Client: How does a nanobody grip a surface that mixes acidic and basic side chains with exposed hydrophobic ones? The target is alpha-ribazole phosphatase from Fusibacter.

Target sequence: MSKKTLYLIRHCRPTLVDGQRRFIGQTDLPLSEDGVIQAKALGQFFKDKDIEAIYCSDLMRSYDTAKEIGLQNELHVQVITAFKEINLGQWEGETFAEIARCYPEAFQARGQDIGYFRPPEGESFIDLSKRVLPIFEKIIRQDNKSVVIVGHAGVNRMILCNLLNIQMKNMFKISQNYGGINIIQGKISDLRLKTLNMLLEEIRE

Starting nanobody, numbered sequentially along the chain: QVQLQESGGGLVQAGGSLRLSCAASGSIFSILKMGWYRQAPGKQREFVAISEDGTTTYAGSVKGRFTISRDNAKNTVYLQMNSLEPEDTAVYYCNVLANDEYYWGQGTQVTVSA

Predicted complex (target, then binder):
């Protein structure tokens, strides 16, 4: 069994509305100008890594990050709809402060049971993992030795929690910054996290 | 490849309506989503509305005033814009995810006068 290298990346910085924290979910925000700069740096980083395949979600911020890497490395990007970020339903676009103020019991319930809580018309992280993990396993079993997946914070945390046997209640202890690179290596039966959340901007700035 | 043809922009008074359309043509094997973005002078491009797989999503600022719809037989997306406000003045861009690739229209100017 040949060794595999997986680069699991959080999409680069999207265009954010004002300075307030908001539930983004599947809201299809484009990359910011800074996000495009980050994506170009990722493309350059991969030029000598011999990557053979690039996957992304059908959200523009994921696609545009992956497309920049693909363009610089002469690869066609493969869109995987199952990698779409968690659906936050009626909470999408709302601030954390407004939800906490207007729906304190629901906000507290989410904090107590992050894995099973569903915003109205949304998904739980268990729901997310059920659509993400099967396609992730299918991808890693393909013959490609070096693969890039441009995902989302929730998607990446579900993959990492599964690989490392981390309970879902602890998922937010795993940092996933915009443009952060997780490097996973080994045989398919024994994949290991080698690097967590590496930031090219910090290295280059 | 895929070409996008936008139409329907123009000048309208506040409170008025406009209907934008965008037709996708060329070698199309699948369309996963069609939608609209806009960019006002000096601002970044922002999301307006998306139609995908039987669902529609709107930016908060246009919800209740704008309606997105699709004619799948013509590979065409529409944006019905009602109760227009001066703040809706922008270049409106069609955006289509087809054949695993995003395509952008050239944009159509919408100007809402006070």

Consultant: It has to pair charges and cover hydrophobic groups without stranding polar ones. Every structure and outcome here is computed, and none has been checked by experiment.

Client: The first trial is Y102E, in the binder's CDR3. Tyr102 rests on target Met60 and Tyr63 and hydrogen-bonds to Asp28 and the backbone of Asp58 and Met60. True or false: this weakens predicted binding.

Consultant: True, greatly, and no reliable pose emerges. Glutamate probably sacrifices packing while bringing negative charge near two target aspartates.

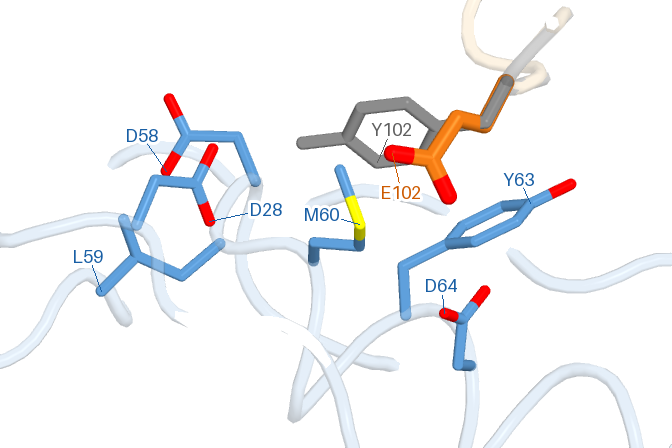
Y102E overlaid on the baseline pose near target Asp28, Asp58, Met60 and Tyr63, with the old side chain gray, the new orange and target residues blue. Here and below, any dashes link polar atoms that lie close in one sampled model; only those that persist from model to model count as bonds in the text.

Client: In CDR1, Lys33 forms a salt bridge with target Asp28 and hydrogen-bonds to Asp58's backbone. Should I expect K33P to leave binding intact?

Consultant: Expect a change, much for the worse, with no dependable pose. Proline can supply neither interaction and may distort the loop.

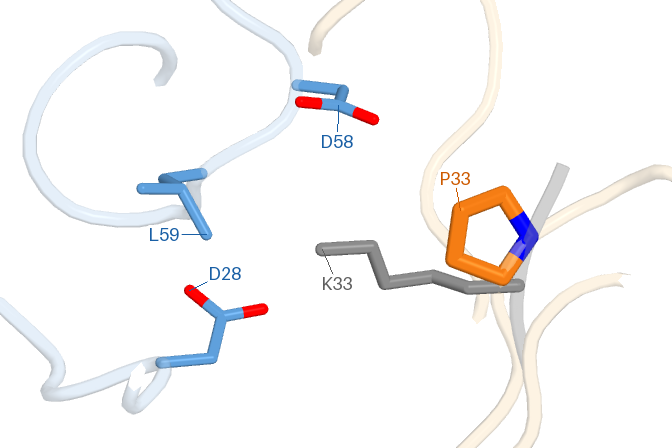
K33P overlaid on the baseline pose near target Asp28 and Asp58.

Client: Are L97Y, E101D and Y102I together likely to strengthen binding? In CDR3, Leu97 touches target Asp58, Glu101 pairs with Lys67, and Tyr102 covers Met60 and Tyr63.

Consultant: No, predicted binding falls sharply. Tyr97 only grazes the target, while Asp101 keeps the salt bridge. Ile102 still packs but loses tyrosine's hydrogen bonds, a possible cost that this trial cannot isolate.

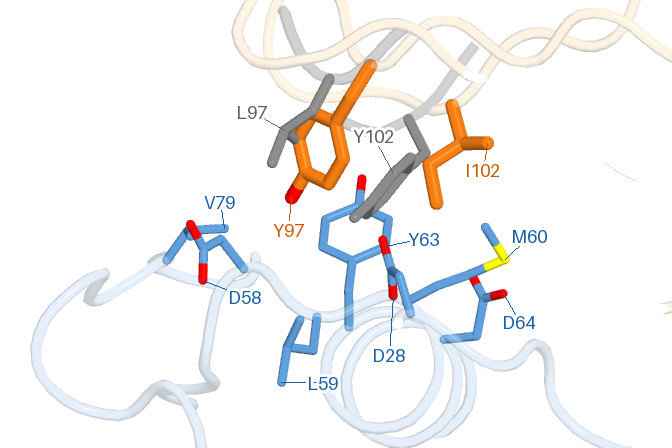
Y102I and L97Y near target Asp58, Met60, Tyr63 and Val79.

Client: Binder Asp100 lies against target Val79, and Tyr102 against Met60 and Tyr63. How do D100Y and Y102N alter recognition?

Consultant: Predicted recognition worsens greatly, leaving no credible pose. Asparagine may cover that hydrophobic patch poorly, but either mutation could be responsible.

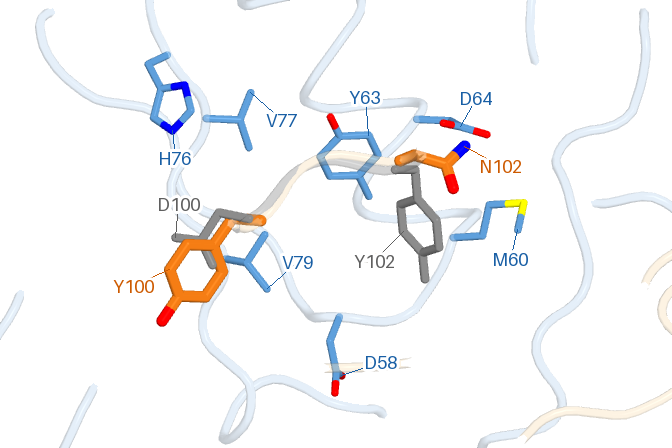
Y102N and D100Y overlaid on the baseline pose near target Met60, Tyr63 and Val79.

Client: Are N95T, L97Y and E101D expected to increase affinity? Binder Asn95 brushes target Met60, Leu97 touches Asp58, and Glu101 pairs with Lys67.

Consultant: No real change is expected, so the starting design remains the baseline. Thr95 still brushes Met60, Tyr97 reaches Asp58 and Val79, and Asp101 trades its salt bridge for a hydrogen bond to Tyr63. Two of these mutations accompanied Y102I, which casts suspicion on isoleucine in that trial.

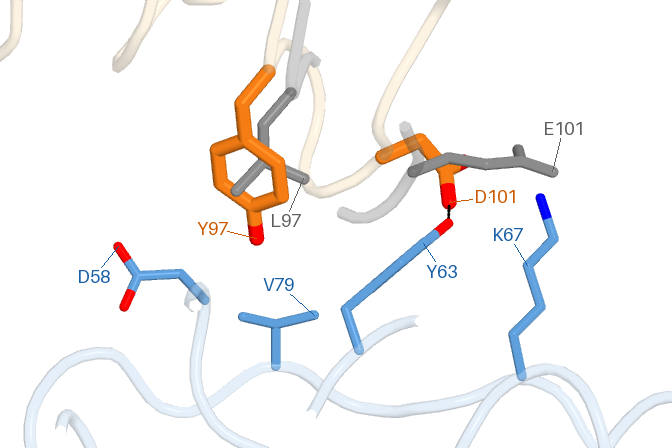
E101D and L97Y near target Asp58, Tyr63, Lys67 and Val79.

Client: Thr57, in CDR2, has no lasting target contact, while Tyr102 both packs and hydrogen-bonds. True or false: T57I with Y102W weakens predicted binding.

Consultant: False, it strengthens, and this becomes the baseline. Ile57 meets target Gln26 and Thr27, Trp102 covers Asp28, Met60 and Tyr63, and binder Lys33 adds a salt bridge to Asp58. These gains may outweigh the lost hydrogen bonds, though neither mutation earns sole credit.

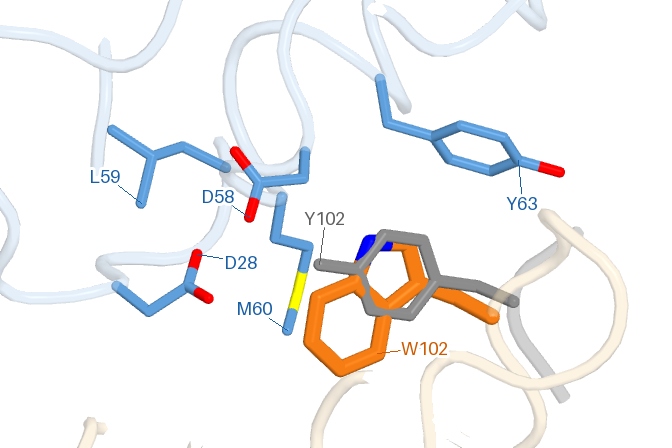
Y102W near target Asp28, Asp58, Met60 and Tyr63.

Client: Binder Asp100 still touches target Val79. Should I expect D100I to leave binding intact?

Consultant: No, expect a large loss. Isoleucine keeps that contact, but binder Leu32 and Leu97 both leave target Asp58. Perhaps a branched hydrophobic residue here unsettles the loops.

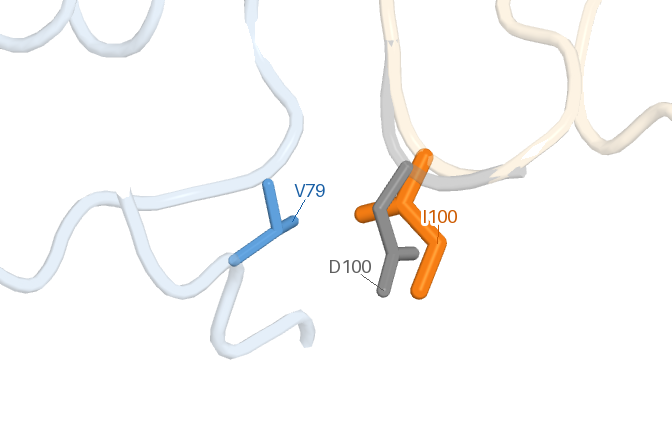
D100I beside target Val79.

Client: Is D100N, replacing that same aspartate against Val79, likely to strengthen binding?

Consultant: Yes, likely, and it joins the baseline. The contacts stay the same, so they don't explain the gain. Shedding charge beside a hydrophobic residue while staying small and polar may help.

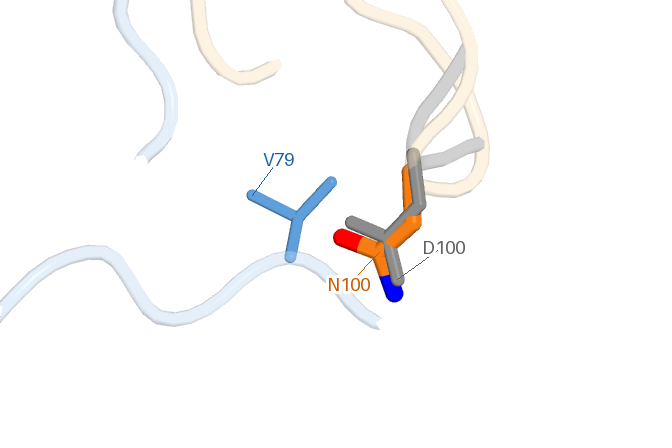
D100N beside target Val79.

Client: Binder Leu32, in CDR1, and Leu97 touch target Asp58, and Asn100 touches Val79. How do L32Y, L97I and N100R alter recognition?

Consultant: Modelled recognition deteriorates badly, without a trustworthy pose. Two larger side chains may crowd the interface, but the blame cannot be divided.

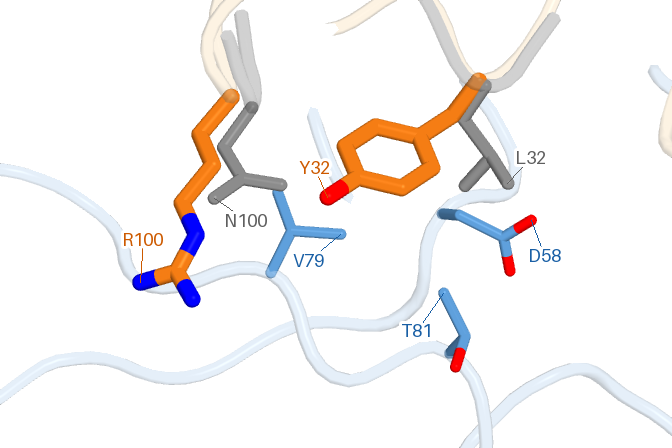
L32Y and N100R overlaid on the baseline pose near target Asp58, Val79 and Thr81.

Client: Are L32E, N100D and E101M expected to increase affinity? Binder Leu32 contacts target Asp58, Asn100 contacts Val79, and Glu101 now rests on His76.

Consultant: No, a steep decrease is expected. Glu32 loses contact, possibly repelled by Asp58, and Met101 only skims Tyr63. Asp100 keeps Val79 but undoes the previous gain.

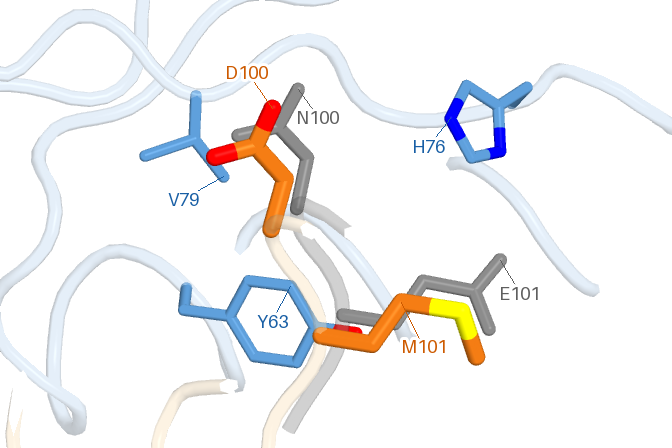
N100D and E101M near target Tyr63, His76 and Val79.

Client: True or false: E101R, replacing the glutamate against target His76, weakens predicted binding.

Consultant: True, by a lot. Arg101 hardly reaches Tyr63 and the pose shifts, pulling binder Leu32 off target Asp58 and framework Gln44 off target Glu33. Positive charge probably suits the neighbourhood of target His76 and Lys67 poorly.

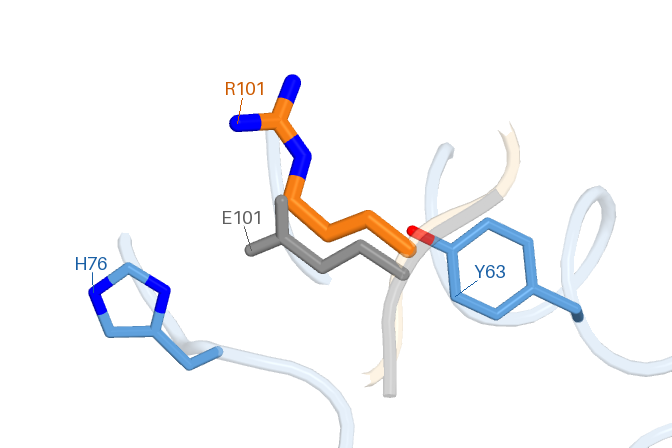
E101R near target Tyr63 and His76.

Client: Binder Lys33 bridges target Asp28 and Asp58, and Glu101 touches His76. Should I expect K33H with E101N to leave binding intact?

Consultant: Expect it to suffer heavily, with no convincing pose. Shorter and mostly neutral, histidine probably cannot replace lysine between two acids, though losing Glu101's charge may also matter.

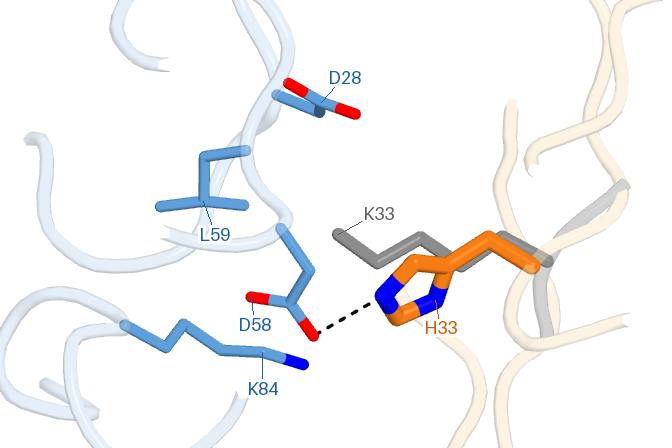
K33H near target Asp28, Asp58 and Lys84.

Client: Are N100W and E101V likely to strengthen binding? The old residues touch target Val79 and His76, respectively.

Consultant: No, they probably weaken it greatly, and placement becomes uncertain. This stretch of CDR3 seems to prefer polar residues.

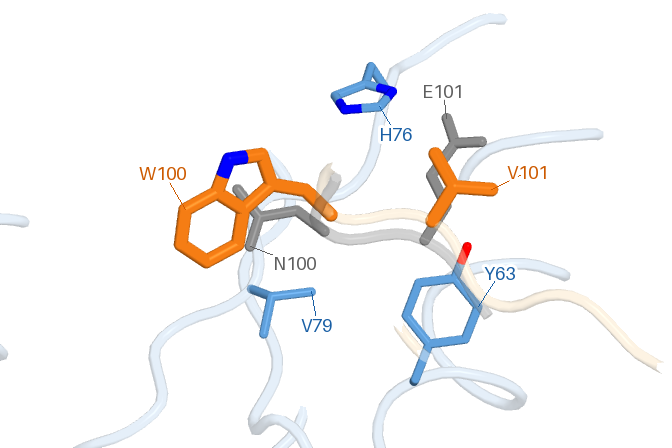
N100W and E101V overlaid on the baseline pose near target Tyr63, His76 and Val79.

Client: Binder Asn95 brushes target Met60, Leu97 touches Asp58, and Trp102 covers Met60 and Tyr63. How do N95M, L97K and W102M alter recognition?

Consultant: It is predicted to be far poorer, with no settled pose. Three flexible side chains may pack less neatly, but no single cause stands out.

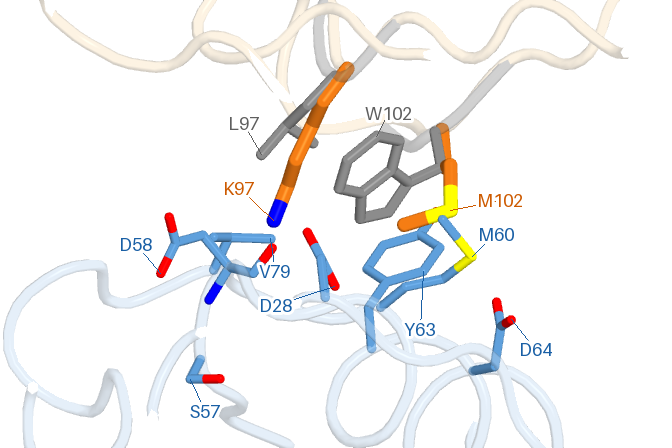
W102M and L97K overlaid on the baseline pose near target Asp58, Met60, Tyr63 and Val79.

Client: Are N100M, E101W and W102M expected to increase affinity? The old residues meet target Val79, His76 and the Met60–Tyr63 patch, in that order.

Consultant: No, a large drop is expected, again without a reliable pose. Removing both polar side chains may contribute, as may methionine at 102.

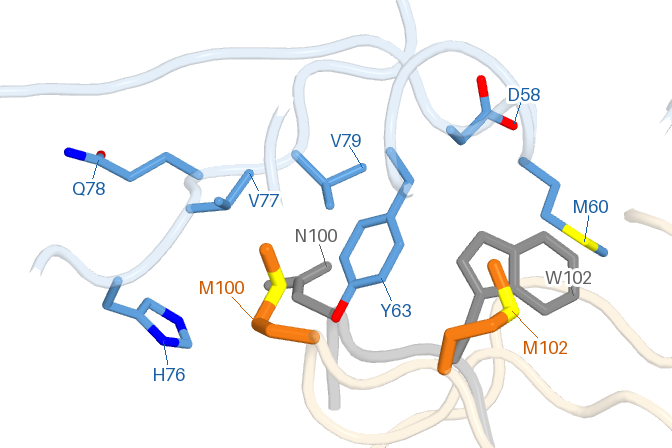
W102M and N100M overlaid on the baseline pose near target Met60, Tyr63 and Val79.

Client: Phe29, in CDR1, makes no steady contact, Ile50 in CDR2 grazes target Asp28, and Trp102 covers Met60 and Tyr63. True or false: F29S, I50R and W102V together weaken predicted binding.

Consultant: False, it strengthens, giving a new baseline. Ser29 stays clear of the target. Arg50 forms a salt bridge with Asp28, despite nearby target Lys84, and Val102 keeps the packing and makes a backbone hydrogen bond to Tyr63. Binder Tyr37 leaves Met60 and gains a hydrogen bond to Asp28, while Asn100 bonds to the backbone of Val77 and Val79. The added charge pair plausibly helps, but is not tested alone.

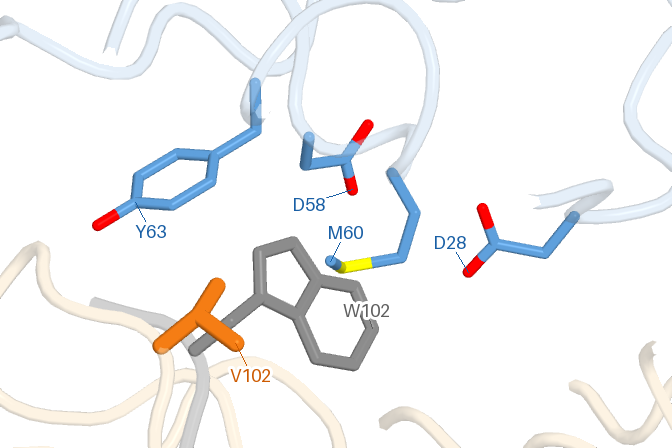
W102V near target Asp28, Asp58, Met60 and Tyr63.

Client: Which design is best overall?

Consultant: That one, predicted to bind far better than the start. It carries F29S, I50R, T57I, D100N and Y102V.

Final sequence: QVQLQESGGGLVQAGGSLRLSCAASGSISSILKMGWYRQAPGKQREFVARSEDGTTIYAGSVKGRFTISRDNAKNTVYLQMNSLEPEDTAVYYCNVLANNEVYWGQGTQVTVSA

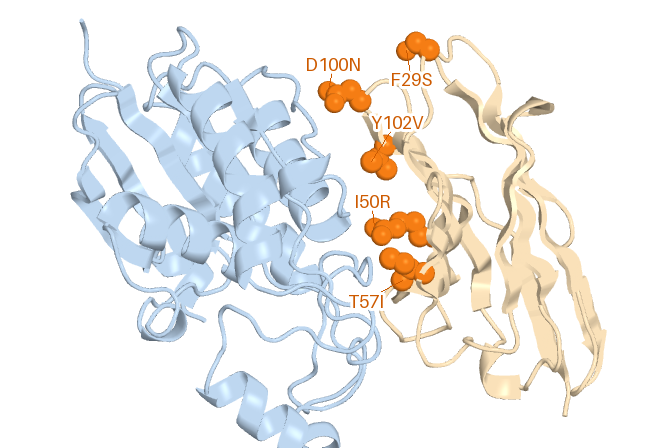
The final complex, with the target pale blue, the binder pale orange and side chains that differ from the start as orange spheres.

Client: So what does this target want?

Consultant: The predictions favor positive and hydrogen-bonding groups around target Asp28, supplied by binder Lys33, Arg50 and Tyr37. Binder Glu52 and Glu101 answer target Lys84 and Lys67, while Phe47 and Ile57 pack along the loop from Gln26 to Leu29.

Target Met60 and Tyr63 want hydrophobic cover from binder position 102, helped at Met60 by Trp104. Tyrosine, tryptophan and valine all appear at 102 in favored designs, yet isoleucine and methionine appear only in poor ones, so context seems to matter. Beside target Val79, binder position 100 does best with small, neutral, polar asparagine.

The predictions discourage replacing Lys33, or placing an acid at 102, a bulky or hydrophobic residue at 100, or a positive charge at 101.